Researcher: A histidine on one helix of the target, a DUF3841 domain-containing protein from Pseudomonadota, meets both a strand and the helix of our 66-residue minibinder.

The target sequence is MLIKLWTVRPATDYDILQKQGIYTADDCYVMPERMKAYQWMSLRLAEKMPAPAGVRFPLWAWYHAHGSQQPKPDLRKRGHLEKGEKGVRIEFMIPESDVLLSSFDGWHAVLNDHFFSLNDEEYEYHESLQDKLSPTELQQAKEESWLKIFDLNLLPDPSIYEIQAVFWQFDLASVVKVDFFTAR

The starting binder is MKYEVDKKGRRLAVEVVAEIDGKTYRMYSPDDSTEKEVRRAARVFLKRKKKRYQRERARRGGRSRR

This is the structural model for those sequences.
């Protein structure tokens, strides 16, 4: 089954896709202090679909950029790229089996090495563990909490929550629509 | 409580720097985040940091009364 995704990228990335017919991640920009999070997500994706040869890190796209009622990223919003940068929104179709969906807010927990807490009650529970567990046990519990970012049924309000997608590659033939813009 | 969004030239993360009672806190958001999404994530993050800070101050104050 195919699902529709949107990625917002510098316009030059679309030039690469057109020239090469396929696009994979460029890992030269991974911040060393955030490397753990990107390696963790790569492992989660690899458990679902093995990485192609030579591909270390996934690509990101939106499944629901502004919640389920506004899935396509709104190019008028600030922050997609640096102000004034020429960008592109690429709409494409990809097999669901090639994609790992996750909570965008949940990804923030992973990216920042925090517990993922669904609500204030769970947050208080995670805080209570500080007094009970060793540093090693705390890290294990934290990483166990991260697995919940993939359980989209746990999202409190899917109409407003962002859902992101990770995948190894996509090809030019999968592209449905391309919209160019200047970032605000 | 104050914060600002600082986009780095790197394409993989955005750094949010905030100050609570003179203390600096840092949060990272994906670099393809819109400003609204980053601010929403930052509000939750900072609310939780402030809560932890206030608890630690109360705990230290209670311990000094022992």
């Amino acid at each position: 089954m195919l699902i529709k995704l949107w990625t917002v990228r510098p316009a030059t990335d679309y030039d690469i896709l057109q020239k090469q017919g396929i696009y994979t991640a460029d890992d030269c920009y991974v911040m060393p202090e955030r490397m753990k999070a990107y390696q963790w997500m790569s492992l989660r994706l690899a458990e679902k679909m093995p990485a192609p040869a030579g591909v270390r890190f996934p690509l990101w796209a939106w499944y629901h950029a502004h919640g389920s009622q506004q899935p396509k990223p709104d190019l008028r919003k600030r922050g997609h790229l640096e102000k004034g940068e020429k960008g592109v929104r690429i709409e494409f179709m990809i097999p669901e089996s090639d994609v790992l969906l996750s909570s965008f807010d949940g990804w923030h927990a992973v990216l920042n090495d925090h517990f993922f807490s669904l609500n204030d009650e769970e947050y208080e529970y995670h805080e209570s563990l500080q007094d009970k567990l060793s540093p090693t046990e705390l890290q294990q519990a934290k990483e166990e909490s991260w697995l919940k970012i993939f359980d989209l049924n746990l999202l409190p309000d899917p109409s407003i929550y962002e859902i992101q997608a990770v995948f190894w590659q996509f090809d030019l033939a999968s592209v449905v629509k391309v919209d160019f813009f200047t970032a605000r | 409580m104050k914060y600002e969004v600082d986009k780095k030239g790197r394409r993989l993360a955005v750094e949010v720097v905030a100050e609570i009672d003179g203390k600096t806190y840092r949060m990272y958001s994906p670099d393809d985040s819109t400003e609204k999404e980053v601010r929403r994530a930052a509000r939750v993050f900072l609310k939780r940091k402030k809560k932890r800070y206030q608890r630690e101050r109360a705990r230290r104050g209670g311990r000094s009364r022992r």

What surrounds that histidine?

Modeller: Target His108 lies beside the nonpolar Phe104, Trp107 and Leu111, with acidic residues along the path of the binder's helix. The structures and outcomes I describe are computed, so they are plausible but have not been measured.

Researcher: What does Arg48→Thr do in the binder's helix?

Modeller: It brings a large predicted loss. Arg48 rests against target Tyr123 and makes a backbone hydrogen bond to it. The variant has no reliable pose, so I can only infer that threonine is too short for that packing.

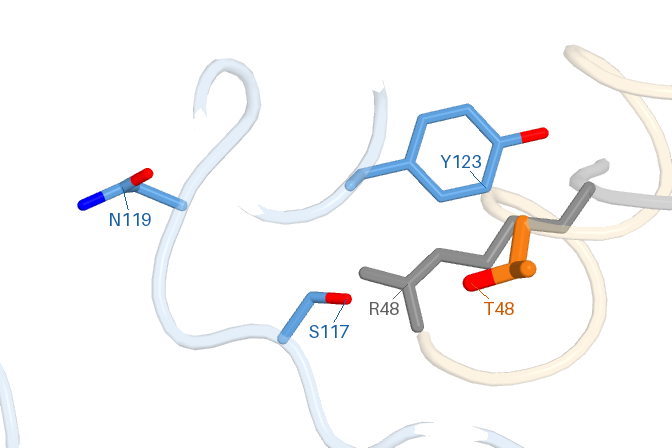
Arg48→Thr, with the old side chain gray, the new one orange, and target Ser117, Asn119 and Tyr123 blue. Here and below, any dashes link polar atoms that lie close in one sampled model; the description keeps to bonds found in a majority of the models.

Researcher: And Met27→Leu, in the third strand?

Modeller: Predicted affinity decreases sharply. Met27 lies against target His108, and with leucine no clear binding mode emerges. A branched side chain may fit that ring less well than flexible methionine.

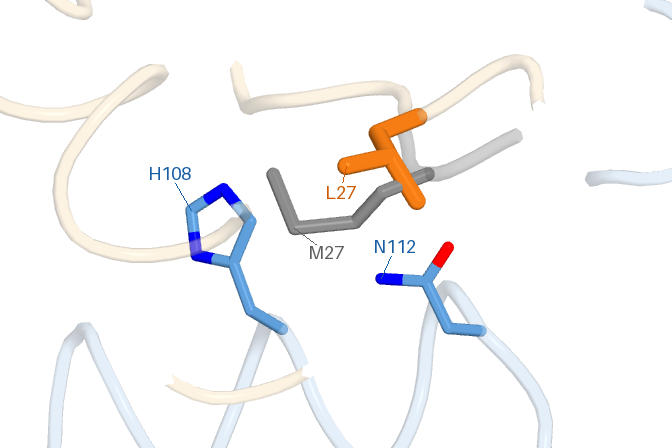
Met27→Leu beside target His108 and Asn112.

Researcher: What about Glu35→Arg, early in the helix?

Modeller: It comes out far behind in the prediction. Glu35 packs against target Arg78, and their backbones share a hydrogen bond. The new contacts are uncertain, but arginine beside arginine plausibly brings repulsion.

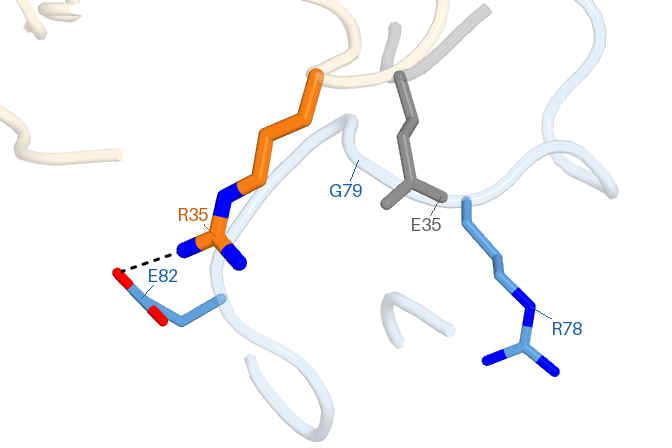
Glu35→Arg with target Arg78, Gly79 and Glu82.

Researcher: How do the helix edits Phe45→Arg and Arg55→Ala fare together?

Modeller: They are predicted to diminish binding greatly. Phe45 covers target His114, while Arg55 forms a salt bridge with target Glu124. The variant cannot be placed reliably, and either edit could be responsible.

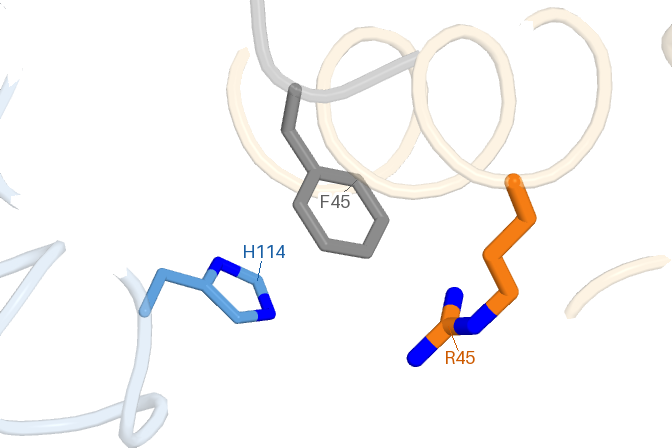
Phe45→Arg, laid onto the earlier pose, with target His114.

Researcher: And Lys7→Glu, in a loop?

Modeller: That is a large predicted loss, with no settled pose. Lys7 donates a hydrogen bond to the backbone of target Gly79, a role a carboxylate presumably cannot fill.

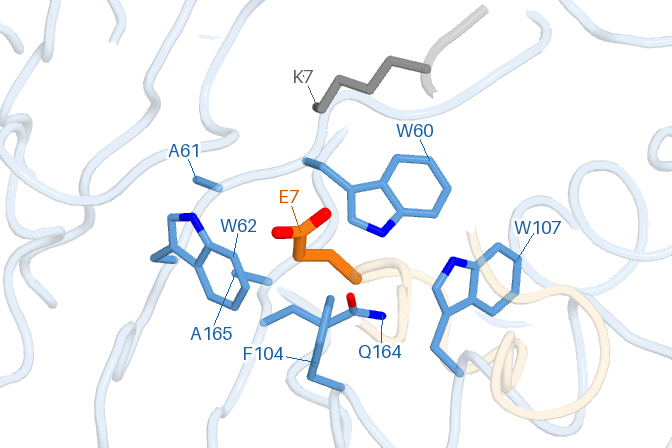
Lys7→Glu, superimposed on the earlier pose, with target residues including Trp62, Phe104 and Trp107.

Researcher: What follows from Arg52→Tyr in the helix?

Modeller: Predicted affinity decreases steeply. Arg52 pairs with target Glu127. Tyrosine's placement is unresolved, but it lacks the charge for that salt bridge, which may explain the loss.

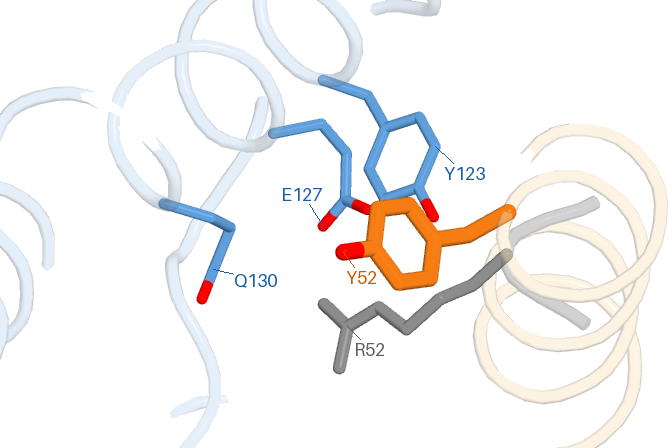
Arg52→Tyr, overlaid on the earlier pose, with target Tyr123, Glu127 and Gln130.

Researcher: What about Lys8→Arg in the loop with Arg40→His in the helix?

Modeller: The pair is predicted to be strongly deleterious. Lys8 has no lasting contact, whereas Arg40 bridges target Asp105 and Glu162. Shorter, mostly neutral histidine is the likelier cause, though the pose is uncertain and neither edit is isolated.

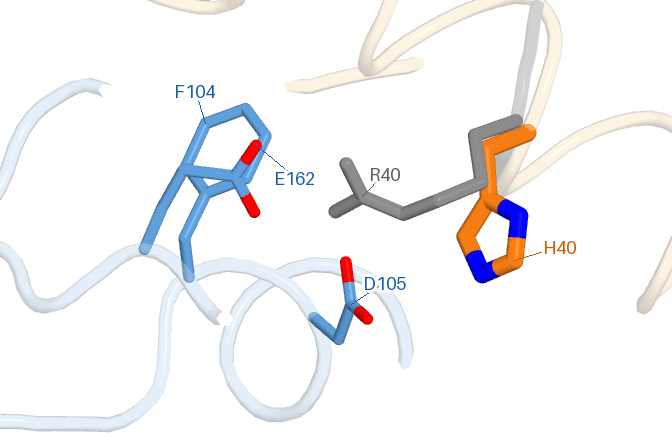
Arg40→His, laid onto the earlier pose, with target Phe104, Asp105 and Glu162.

Researcher: And Leu12→Lys, in the second strand?

Modeller: It falls far behind in the prediction, without a dependable pose. Leu12 only grazes target Tyr29, Met31 and Tyr38, so lost contacts explain little. A charge may be unwelcome on this largely nonpolar patch.

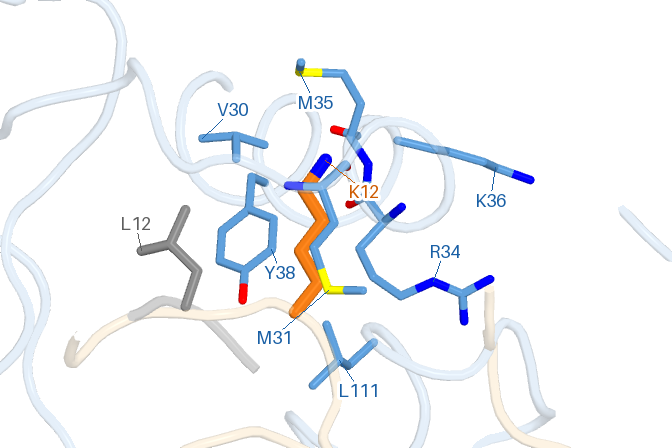
Leu12→Lys, superimposed on the earlier pose, with target residues including Met31, Arg34 and Tyr38.

Researcher: How does Ser29→Met fare in the third strand?

Modeller: It is predicted to diminish binding severely. Ser29 sits against target His108 and hydrogen-bonds to it. Methionine, whose position is unclear, lacks the hydroxyl and may crowd the ring.

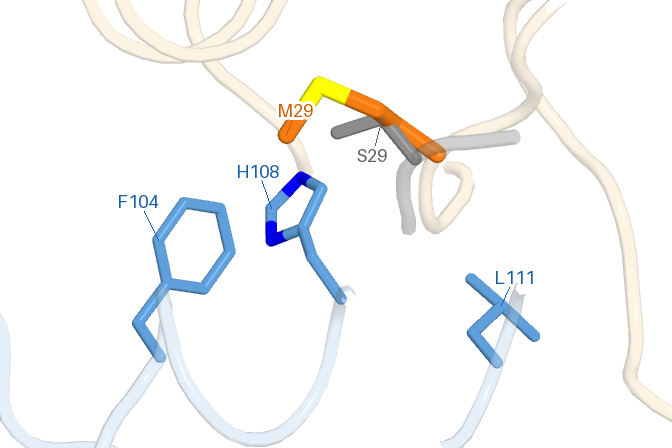
Ser29→Met, overlaid on the earlier pose, with target Phe104, His108 and Leu111.

Researcher: What about Asp31→Pro in a loop with Arg59→Glu late in the helix?

Modeller: They give a predicted gain, and this design replaces the start as the incumbent. Asp31 brushes target Gly79 and His80, while proline brushes Tyr38 and Gly79. Position 59 trades a salt bridge with target Asp131 for a like-charge approach. Binder Pro30 also loses target His108, and binder Arg55 loses target Glu124. These contacts do not explain the gain. Proline may stiffen the loop, but neither edit can take sole credit.

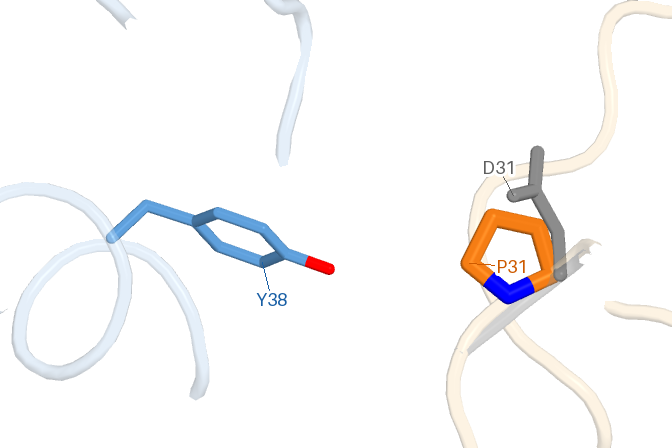
Asp31→Pro near target Tyr38.

Researcher: On that incumbent, what do Asp6→Leu in a loop and Arg48→Leu in the helix do?

Modeller: They cause a large predicted loss and leave the pose unresolved. Asp6 lies against target Tyr29, and Arg48 against target Tyr123. As with threonine, losing Arg48 may be costly, although Asp6 could matter too.

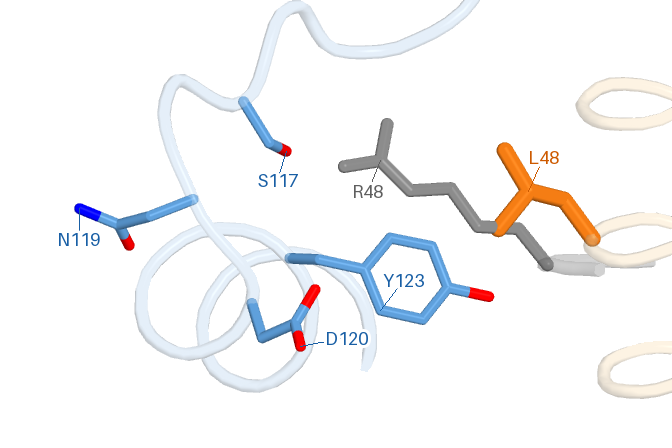
Arg48→Leu with target Ser117, Asn119, Asp120 and Tyr123.

Researcher: And Glu4→Val, in the first strand?

Modeller: Predicted affinity increases greatly, making this the incumbent. Glu4 forms a salt bridge with target Arg34, whereas valine packs against target Met31. Binder Tyr28 also reaches Met31, binder Glu37 meets target Trp62, and binder Arg55 regains target Glu124, though binder Pro30 loses target Leu111. Covering the methionine seems worth more than the ion pair.

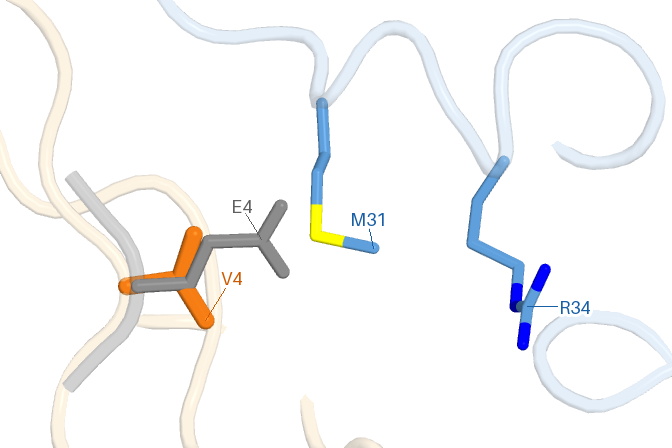
Glu4→Val beside target Met31 and Arg34.

Researcher: What about Thr34→Tyr, just before the helix, with Arg40→His?

Modeller: That design comes out far behind in the prediction and has no trustworthy pose. Thr34 touches target Lys77 and His80, where tyrosine may be too bulky. Histidine again probably forfeits the bridges to target Asp105 and Glu162, but the effects cannot be separated.

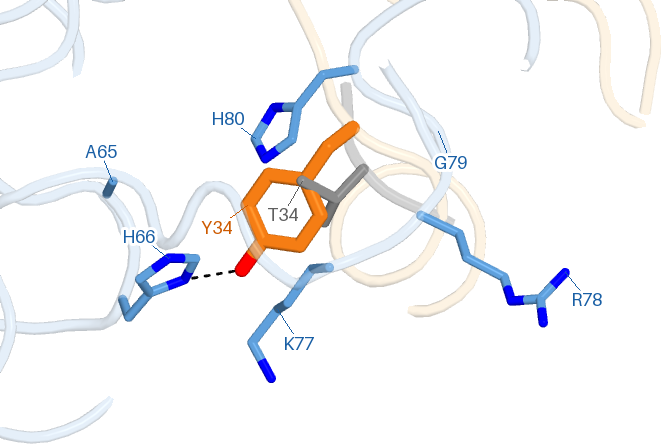
Thr34→Tyr with target residues including His66, Lys77 and His80.

Researcher: How does Glu37→Gln fare in the helix?

Modeller: It is predicted to boost binding and joins the incumbent. Glu37 packs against target Trp62 and Phe104 but sits near the negative Glu162. Glutamine keeps that packing, adds Glu162 to it, and hydrogen-bonds to the backbone of target Ala65. Removing repulsion while adding a donor probably helps. Meanwhile, binder Arg55 switches from target Glu124 to Asp131.

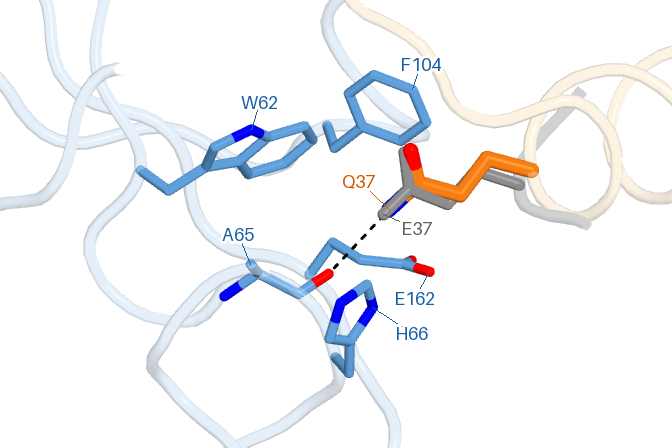
Glu37→Gln among target Trp62, Ala65, His66, Phe104 and Glu162.

Researcher: And Leu12→Phe in the strand with Glu35→Tyr in the helix?

Modeller: Together they are predicted to be deleterious. Phe12 keeps target Tyr29 and Met31 and adds a backbone hydrogen bond to Tyr38. Binder Tyr35 keeps target Arg78 and adds Gly79. However, binder Arg10 shifts its packing from target Tyr29 to Asp26, and binder Arg11 trades hydrogen bonds with target Gly79 and Leu81 for a bridge to Glu85. That rearrangement may outweigh the additions.

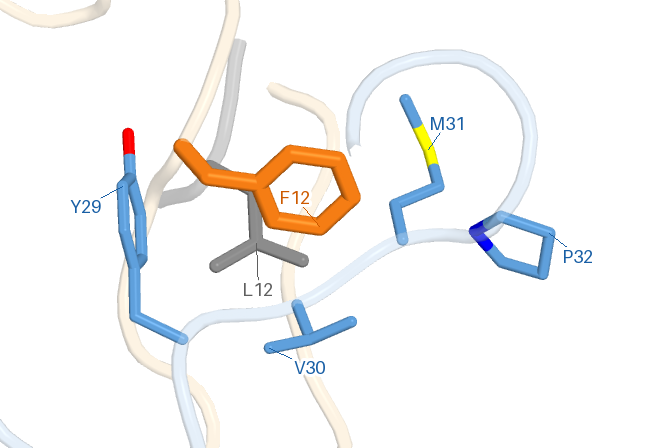
Leu12→Phe with target Tyr29, Val30, Met31 and Pro32.

Researcher: What do the loop edits Arg10→Phe and Thr34→Ser do?

Modeller: Predicted affinity decreases sharply. Arg10 lies against target Tyr29 and hydrogen-bonds to it, while phenylalanine hardly reaches it. Serine retains threonine's contact with target Lys77, so suspicion falls on position 10, without proof.

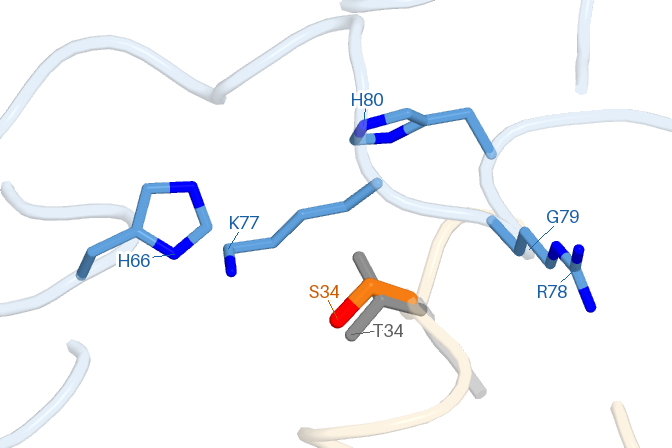
Thr34→Ser with target residues including Lys77, Arg78 and His80.

Researcher: And Leu12→Val, in the second strand?

Modeller: It is predicted to be neutral, so the incumbent keeps leucine. Both side chains contact target Tyr29 and Met31, suggesting that a smaller nonpolar residue suffices.

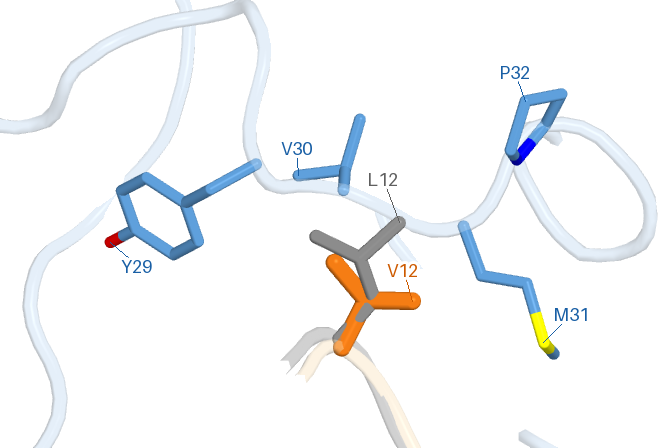
Leu12→Val with target Tyr29, Val30, Met31 and Pro32.

Researcher: Which design is best overall?

Modeller: The one carrying Glu4→Val, Asp31→Pro, Glu37→Gln and Arg59→Glu, which comes out far ahead of the start in the prediction.

Its sequence is MKYVVDKKGRRLAVEVVAEIDGKTYRMYSPPDSTEKQVRRAARVFLKRKKKRYQRERAERGGRSRR

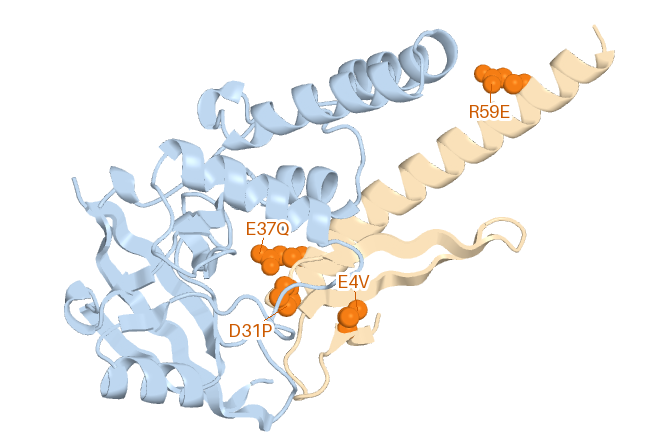
The final complex, with the target pale blue, the binder pale orange, and side chains that differ from the start as orange spheres.

Researcher: What does this target want from a binder?

Modeller: The predictions favor nonpolar side chains against target Met31, with valine at binder position 4 and leucine or valine at 12. They prefer binder Met27 and Ser29 at target His108, and neutral Gln37 near target Glu162. Along the binder's helix, they favor Arg48 against target Tyr123 and Arg52 against target Glu127. Binder Arg10, Arg40 and Phe45 also look worth keeping, though that evidence, like the case for Pro31 and Glu59, comes from paired edits.

They disfavor glutamate at binder position 7, lysine at 12 and arginine at 35. Around target His108, even a modest swap such as methionine to leucine carries a large predicted cost.